Engineer: What surface does this minibinder cover?

Analyst: A patch of strands, with neighboring helices and loops, on the bacterial crossover junction endodeoxyribonuclease RuvC. All structures and outcomes here come from computation, not from measurement.

Engineer: The target sequence is: MAFPDLSQHEPLIVLGIDPGTLAMGFGVVGRRGRTLIEIDHGVFRPPRGDAIEKRLLHLANALETLLEHHRPHVVSLEEAFLRNNVQSALRLGESRAVVMLAATRLGIPVVQYATAVAKKSVCGHGGATKEQVRDMVRRELSLAAPLSSHDATDALALALCLLADPRIDPRFRASIDPS

The 94-residue starting binder is: MEDFGLSDEELDEMTFEELMELFFKQARSRGFSKEQLEAIKKRYFELADAFEKQRLKEAEEEGLGEKGKKKVRKLYAQYREQAEFKFEIEAKRQ

Computed backbone of the complex, before any changes:
């Protein structure tokens, strides 16, 4: 089991990432006891006219700044999904690699969730619509209005998904450890 | 005195979630001292008390019973805990 030991962090700060080279959503959520707050959210949009290597560097620099500013204990990253479009799949893989590298350089563990798992965790079923996800994220974090970006919403949902993961509980981890 | 540059009429039209966001945005954007953040936090909780009192009065007038009033109290307890946490985060940023 490669789930990180998060049990000593109170409050626990999680960075969620919805990867992409055109737009990368991020969301920072804090938990103290059972209380959840939104700390920050947004979208990184590298210049579309730049070559891919410059766009990836833009994301890497933005992520380093974000990680240093918030000092999250863990990153919740959307798991890779097979795509019909080869170029889209390559860009997803490249953006995900940037996230993993940036977090690993700072000693921050990365946990990954499939889209359906995150939807089920937040909304109660894996087939939730984008609107349902947006509404539930708003309610869970007591936001005044729906976010302007689905990318930022999805990133916050990934953070909430990790915060609801039973593997955070030391009793659960002990129950599945064979030693 | 104007709360965040808003009139009393504008404040009365806001949901409590909108006010929480306004207070947090203000605290984040101005680089307040610890003393100033405590004053902003105190004002926030005064407004939370007023909003909860009004919501409880409305629940009674709507005939929602003790179950409805309990939901209101639980909601505002959650808002207060979230606000404490948010202000703690902002105080640590200096």
């Amino acid at each position: 089991m490669a789930f990180p030991d998060l049990s000593q962090h109170e409050p626990l700060i999680v960075l969620g990432i919805d990867p992409g080279t055109l737009a990368m959503g991020f969301g920072v959520v804090g938990r103290r006891g059972r209380t959840l707050i939104e700390i920050d959210h947004g979208v990184f949009r590298p210049p579309r006219g730049d070559a891919i290597e410059k766009r990836l560097l833009h994301l890497a620099n933005a992520l380093e700044t974000l990680l240093e500013h918030h000092r999250p204990h863990v990153v919740s990253l959307e798991e890779a999904f097979l795509r019909n479009n080869v170029q889209s799949a390559l860009r997803l893989g490249e953006s995900r690699a940037v996230v993993m590298l940036a977090a690993t350089r700072l000693g921050i563990p990365v946990v990954q969730y499939a889209t359906a798992v995150a939807k089920k965790s937040v909304c109660g079923h894996g087939g939730a619509t984008k609107e349902q996800v947006r509404d539930m994220v708003r309610r869970e974090l007591s936001l005044a209005a729906p976010l302007s970006s689905h990318d930022a919403t999805d990133a916050l949902a990934l953070a909430l998904c990790l915060l609801a993961d039973p593997r955070i509980d030391p009793r659960f981890r002990a129950s599945i450890d064979p030693s | 005195m104007e709360d965040f540059g808003l009139s009393d009429e504008e404040l009365d039209e806001m949901t409590f979630e909108e006010l929480m966001e306004l207070f947090f945005k203000q605290a984040r954007s101005r680089g307040f001292s610890k003393e100033q953040l405590e004053a902003i936090k105190k004002r926030y909780f005064e407004l939370a008390d007023a909003f909860e009192k009004q919501r409880l009065k409305e629940a009674e007038e709507e005939g929602l019973g003790e179950k409805g009033k309990k939901k209101v109290r639980k909601l505002y307890a959650q808002y207060r805990e979230q606000a404490e946490f948010k202000f703690e985060i902002e105080a640590k940023r200096q």

Round 1 mutates the binder with R28A+F85M. R28, in helix 2, grazes target I39, while F85, in helix 4, rests on target P11, G30, R31, R32 and I37. True or false: binding changes very little.

Analyst: True, as predicted, so the starting design stays. A28 has no lasting contact, and M85 keeps the ring's partners and adds target T35. Binder E81 and I89 also gain packing, with no evident net benefit.

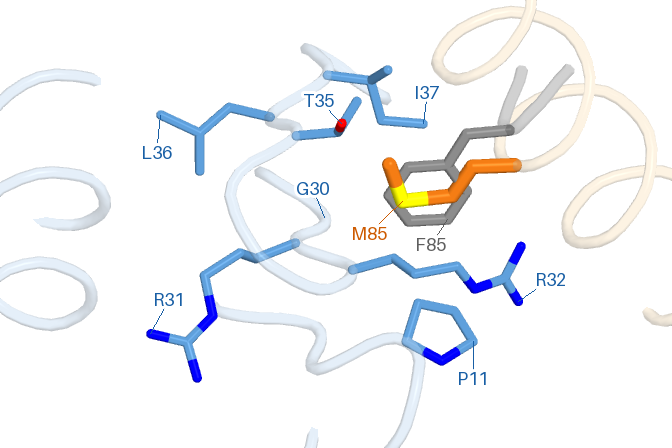
F85M, old side chain gray and new orange, with target P11, G30, R31, R32, T35, L36 and I37 in blue. Only one of the repeated predictions is pictured each time, with dashes for its possible hydrogen bonds; only those that persist from model to model count as bonds in the text.

Engineer: Round 2 is M20Q, at a helix 2 position without steady target contact. Does it weaken binding?

Analyst: Yes, the predicted loss is large, and no reliable pose emerges. Methionine may support the binder's own hydrophobic packing, which polar glutamine would upset.

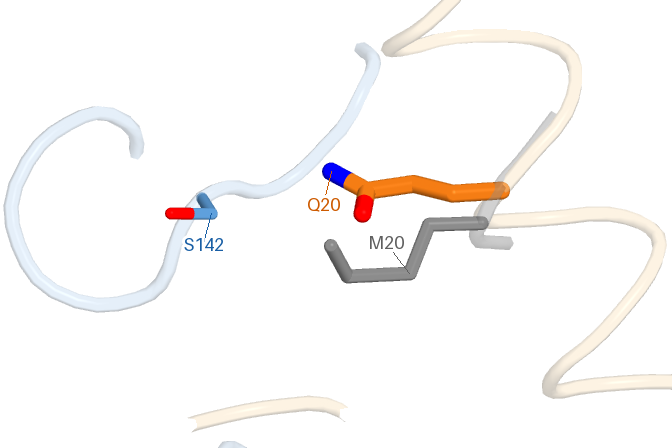
M20Q, laid onto the earlier pose, near target S142.

Engineer: Round 3 is E17S+Q82M. E17, in helix 2, touches target A144. Q82, in helix 4, lies against target T35 and I37 and hydrogen-bonds to target S142 and the L36 backbone. Is this variant worth pursuing?

Analyst: No, it is predicted to bind worse, and its placement is uncertain. Methionine cannot replace the amide's hydrogen bonds, though either mutation could be responsible.

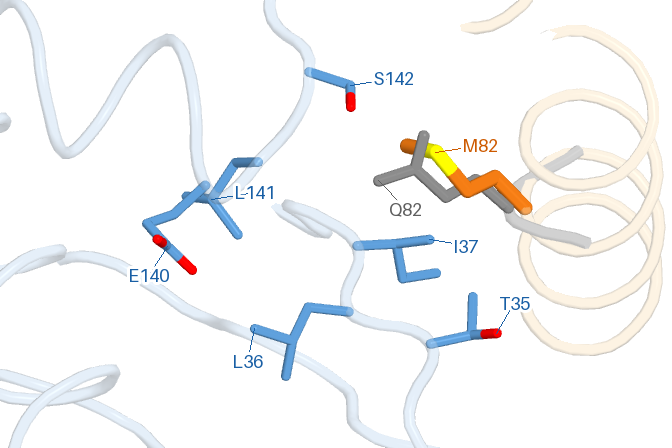
Q82M beside target T35, L36, I37 and S142.

Engineer: Round 4 is A83G+F85M, both in helix 4. A83 has no steady target contact, and F85 covers the patch around target P11 and I37. Could this weaken the interaction?

Analyst: Unlikely; it is expected to strengthen it, making this the best design so far. G83 stays off the target, while M85 and binder E81 both gain packing against target T35. Flexible methionine may follow the strands better than a rigid ring, but this pair cannot assign credit.

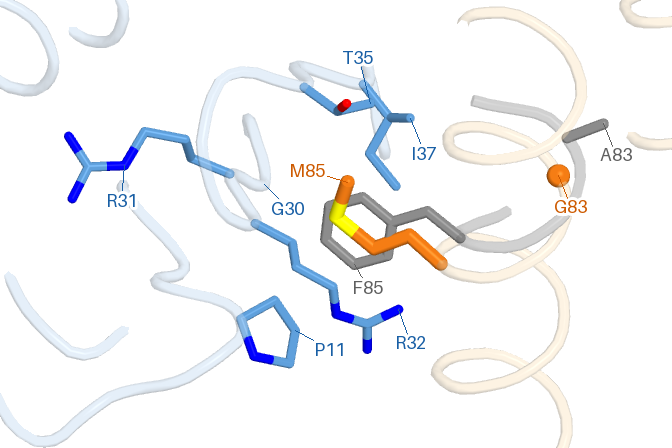
A83G+F85M with target P11, R32, T35 and I37.

Engineer: Round 5 adds E13K+G31N, in helix 1 and a loop. Neither old residue steadily touches RuvC. Would that compromise the binder's hold?

Analyst: Unlikely; the modelled hold tightens, and both mutations carry forward. Neither new residue makes a lasting contact, so the contacts leave this gain unexplained.

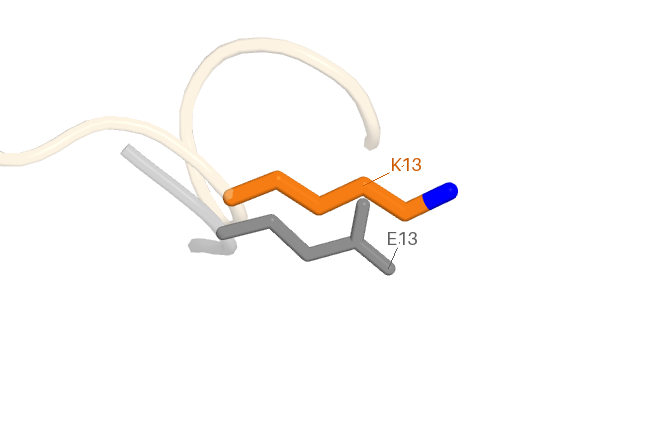
E13K, with no target residue close enough to draw.

Engineer: Round 6 is E17I+E21L, in helix 2. E17 now forms a salt bridge with target R138 and touches target S142, while E21 brushes target A144. True or false: binding barely differs from the best design so far.

Analyst: False; predicted binding deteriorates sharply, with no dependable pose. Isoleucine cannot pair with arginine's charge, which may contribute, but E21L could matter too.

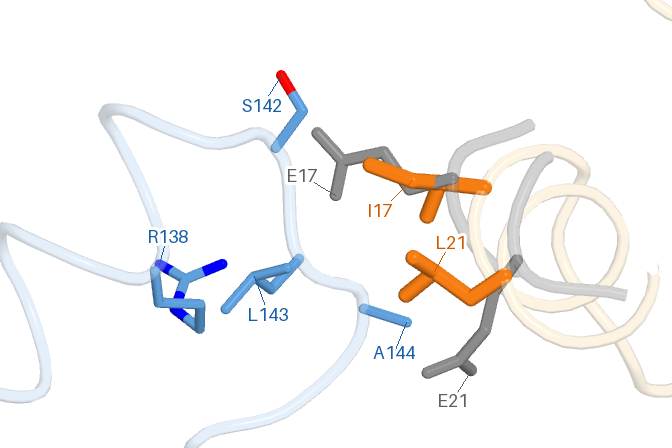
E17I+E21L near target R138, S142, L143 and A144.

Engineer: Round 7 tries M20Q on the updated binder, where M20 just reaches target S142. Does it weaken binding?

Analyst: Yes, according to the prediction. Q20 grazes the same serine, so contacts don't explain the loss. Poorer packing within the binder would fit both M20Q results.

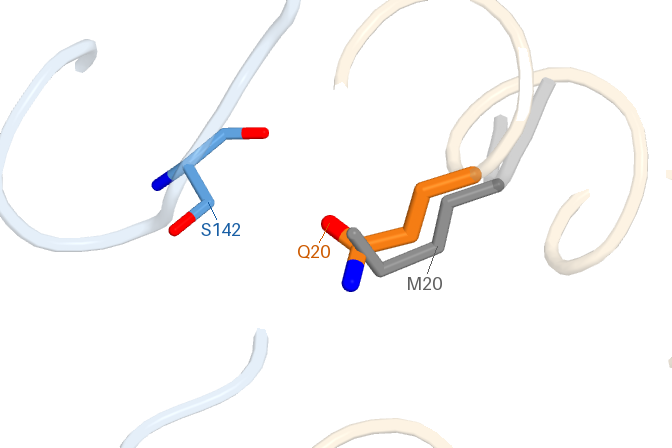
M20Q beside target S142.

Engineer: Round 8 is E18V+M85L. E18, in helix 2, leans on target A144, and M85 spans target P11, G30, R31, R32, T35 and I37. Is this one worth pursuing for binding?

Analyst: No, computed binding is worse. V18 still meets target A144, but L85 loses target G30 and T35. Branched leucine may lack methionine's reach, although its effect isn't isolated.

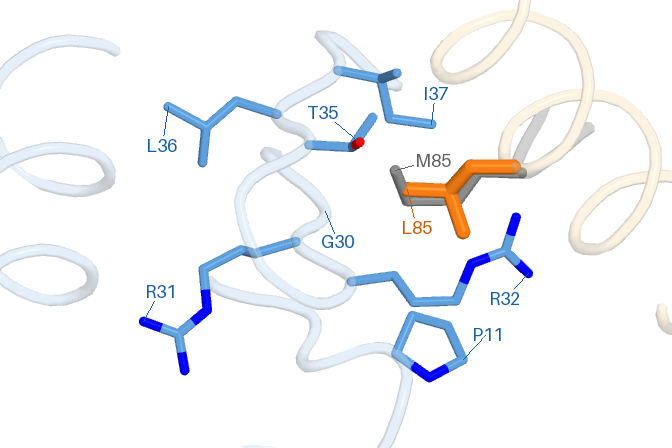
M85L against target P11, G30, R32, T35 and I37.

Engineer: Round 9 is E17K+E21P, replacing the glutamates that pair with target R138 and skim target A144. Could it weaken the interaction?

Analyst: Yes, it is predicted to weaken it greatly, and the binder cannot be placed with confidence. Lysine may repel the arginine, and proline may distort helix 2.

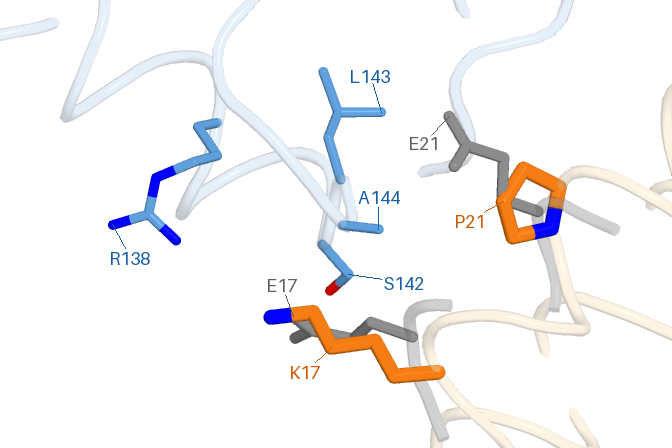
E17K+E21P near target R138, S142 and A144.

Engineer: Round 10 is Q78Y, in helix 4, where the glutamine hydrogen-bonds to target S142. Would it likely compromise the hold?

Analyst: Yes, the modelled hold loosens. Y78 presses against target I37, L141 and S142 and hydrogen-bonds to the backbones of target E38 and L141. The pose shifts, bringing binder R28 to target H69 and binder E81 into a salt bridge with target R32. However, binder E17 and E18 lose their contacts with target R138, S142 and A144. Accommodating the bulky ring apparently costs more than it gains.

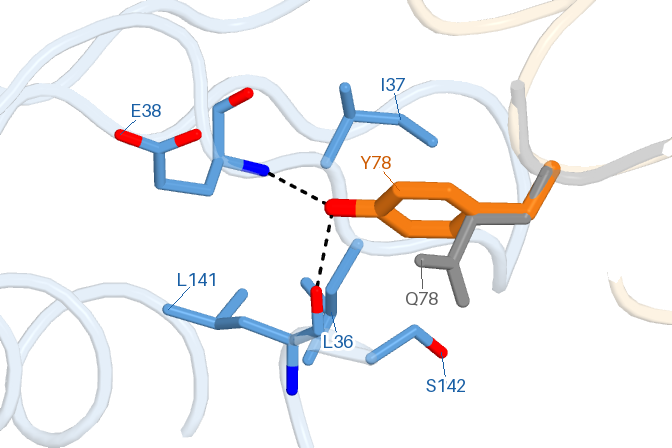
Q78Y, with the old binder laid onto the new pose, near target I37, E38, L141 and S142.

Engineer: Round 11 is E17V alone, replacing the partner of target R138 and S142. True or false: binding changes very little.

Analyst: False; computed binding deteriorates. V17 settles against target L143 and A144. Binder E21 gains a hydrogen bond to that alanine's backbone, while binder E18 loses contact with it. These changes seem a poor substitute for the salt bridge.

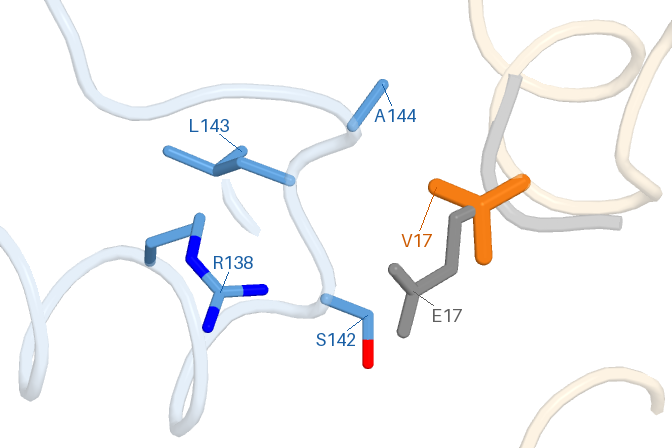
E17V with target R138, S142, L143 and A144.

Engineer: Round 12 is K86E, in helix 4, where the lysine lies against target I37. Does it weaken binding?

Analyst: Yes, severely in the prediction, leaving no trustworthy pose. Glutamate offers less hydrocarbon for packing, and its charge may repel nearby target E38.

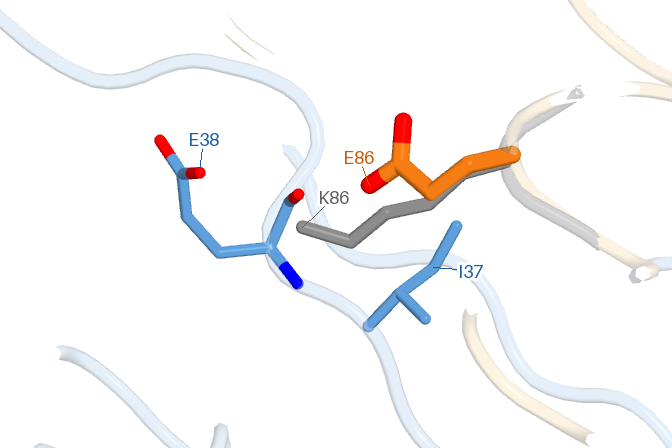
K86E, laid onto the earlier pose, beside target I37 and E38.

Engineer: Round 13 is M85F+K92A. M85 covers the patch that includes target T35, and K92, later in helix 4, has no stable contact. Is the variant worth pursuing?

Analyst: No, it is expected to bind far worse, and its pose is unresolved. The ring may fit less well, but K92A could share the blame.

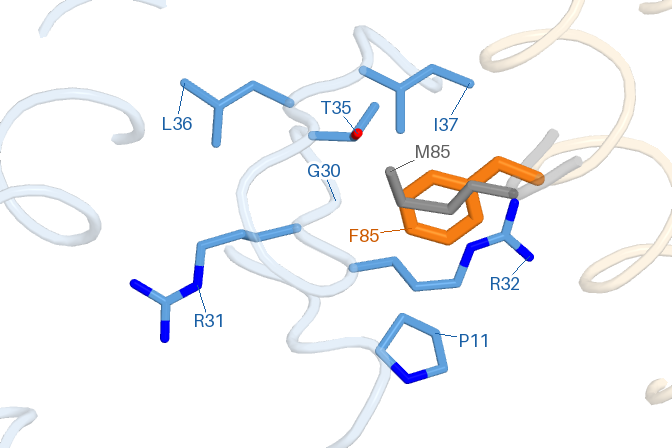
M85F among target P11, R32, T35 and I37.

Engineer: Round 14 is Q82N. The glutamine touches target T35 and I37 and bonds to target S142 and the L36 backbone. Could this weaken the interaction?

Analyst: Yes, a large loss is predicted, without a convincing pose. Asparagine keeps the amide but is one carbon shorter, perhaps too short to link the target's strand and loop.

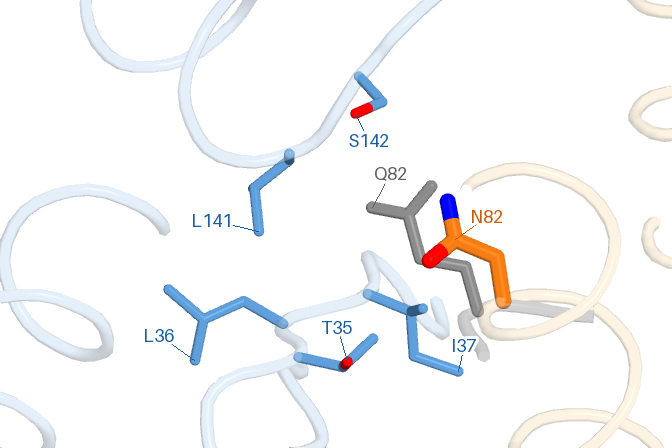
Q82N near target T35, L36, I37 and S142.

Engineer: Round 15 is R28A alone. The arginine now hydrogen-bonds to the backbone of target I39. Would replacing it compromise the hold?

Analyst: Unlikely; the predicted hold tightens, and this becomes the best design so far. A28 has no steady contact, but binder M85 adds target L36, and binder R93 hydrogen-bonds to the backbone of target H69. Removing a long side chain may let helix 4 seat better. Since R28A+F85M brings no gain in round 1, the benefit may depend on the other mutations.

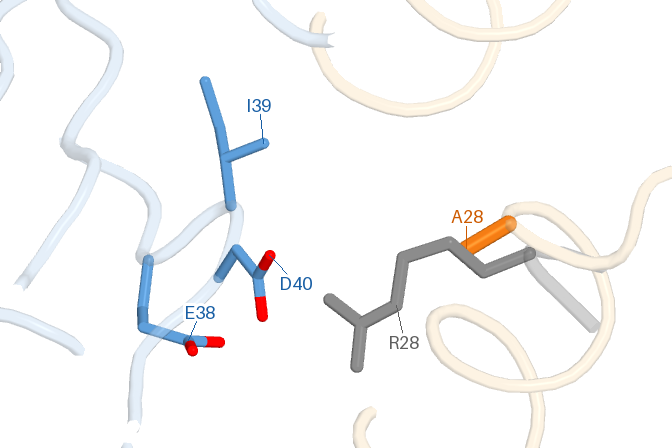
R28A beside target E38, I39 and D40.

Engineer: Round 16 is M85F alone. M85 now contacts target P11, G30, R31, R32, T35, L36 and I37. True or false: binding stays much the same.

Analyst: False; modelled binding falls steeply. F85 misses target T35 and L36. Binder I89 loses target P11, and binder E17 trades target R138 and S142 for A144. This isolates methionine's advantage in this design, and suggests that the ring disturbs the fit well beyond its own patch.

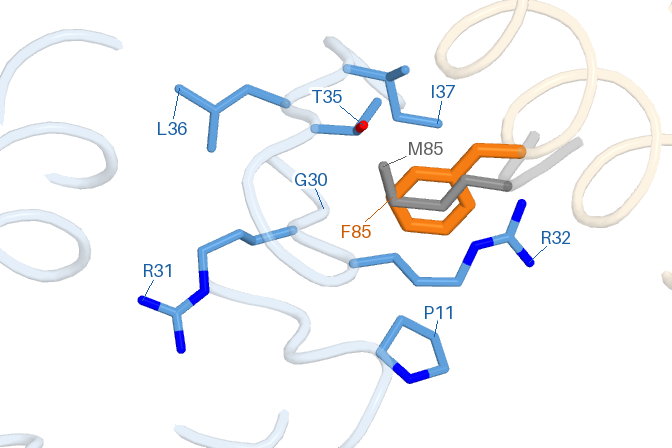
M85F with target P11, R32, T35, L36 and I37.

Engineer: Round 17 is M20F+Q82H. M20 skims target S142, while Q82 bonds to that serine and the target's L36 backbone. Does the pair weaken binding?

Analyst: Yes, predicted binding is far weaker, with no settled pose. Histidine may not reproduce glutamine's bonding geometry, and phenylalanine may crowd the binder's interior; their effects can't be separated.

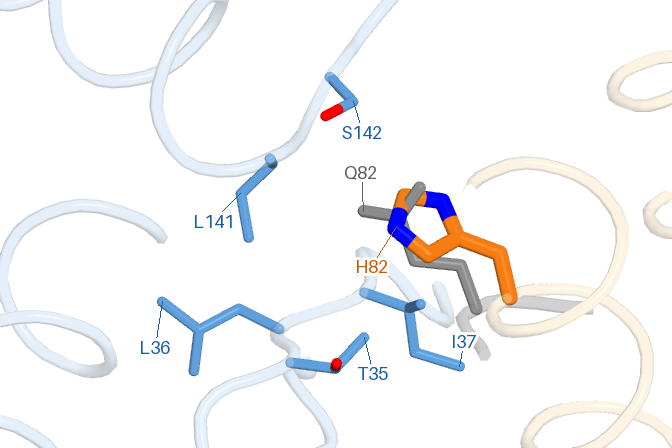
Q82H beside target T35, L36, I37 and S142.

Engineer: Which design is best overall?

Analyst: The one from round 15, carrying E13K+R28A+G31N+A83G+F85M. It is predicted to bind far better than the start, with a confidently modelled interface.

Its sequence is: MEDFGLSDEELDKMTFEELMELFFKQAASRNFSKEQLEAIKKRYFELADAFEKQRLKEAEEEGLGEKGKKKVRKLYAQYREQGEMKFEIEAKRQ

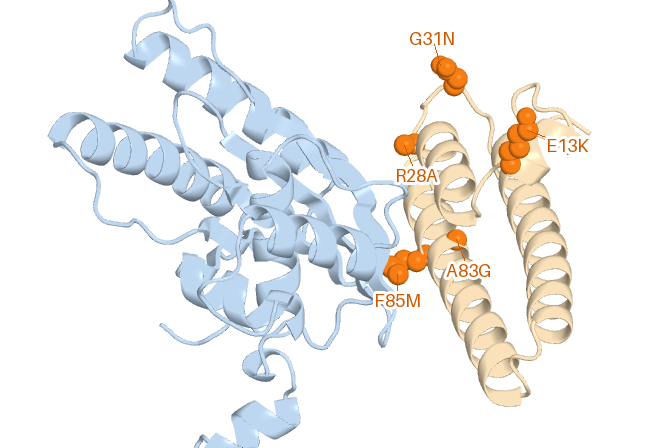
The final complex, target pale blue and binder pale orange, with side chains that differ from the start as orange spheres.

Engineer: What does this target want from a binder?

Analyst: The predictions favor helix 4 lying against the target's strands, with flexible methionine at binder position 85, glutamine at 82 linking target L36 and S142, glutamine at 78 bonding to that same serine, and lysine at 86 against target I37. Around these, binder E81 bonds to target T35, binder E88 pairs with target R32, and binder I89 covers target P11 and I39. Binder R30 and R93 both hydrogen-bond to target H69.

On helix 2, they favor glutamate at 17 facing target R138, methionine at 20 despite its minimal contact, and, in this final setting, small alanine at 28. They argue against a ring at 78 or 85, a shorter amide at 82, a negative charge at 86, glutamine at 20, and giving up the salt bridge at 17 for hydrophobic contact.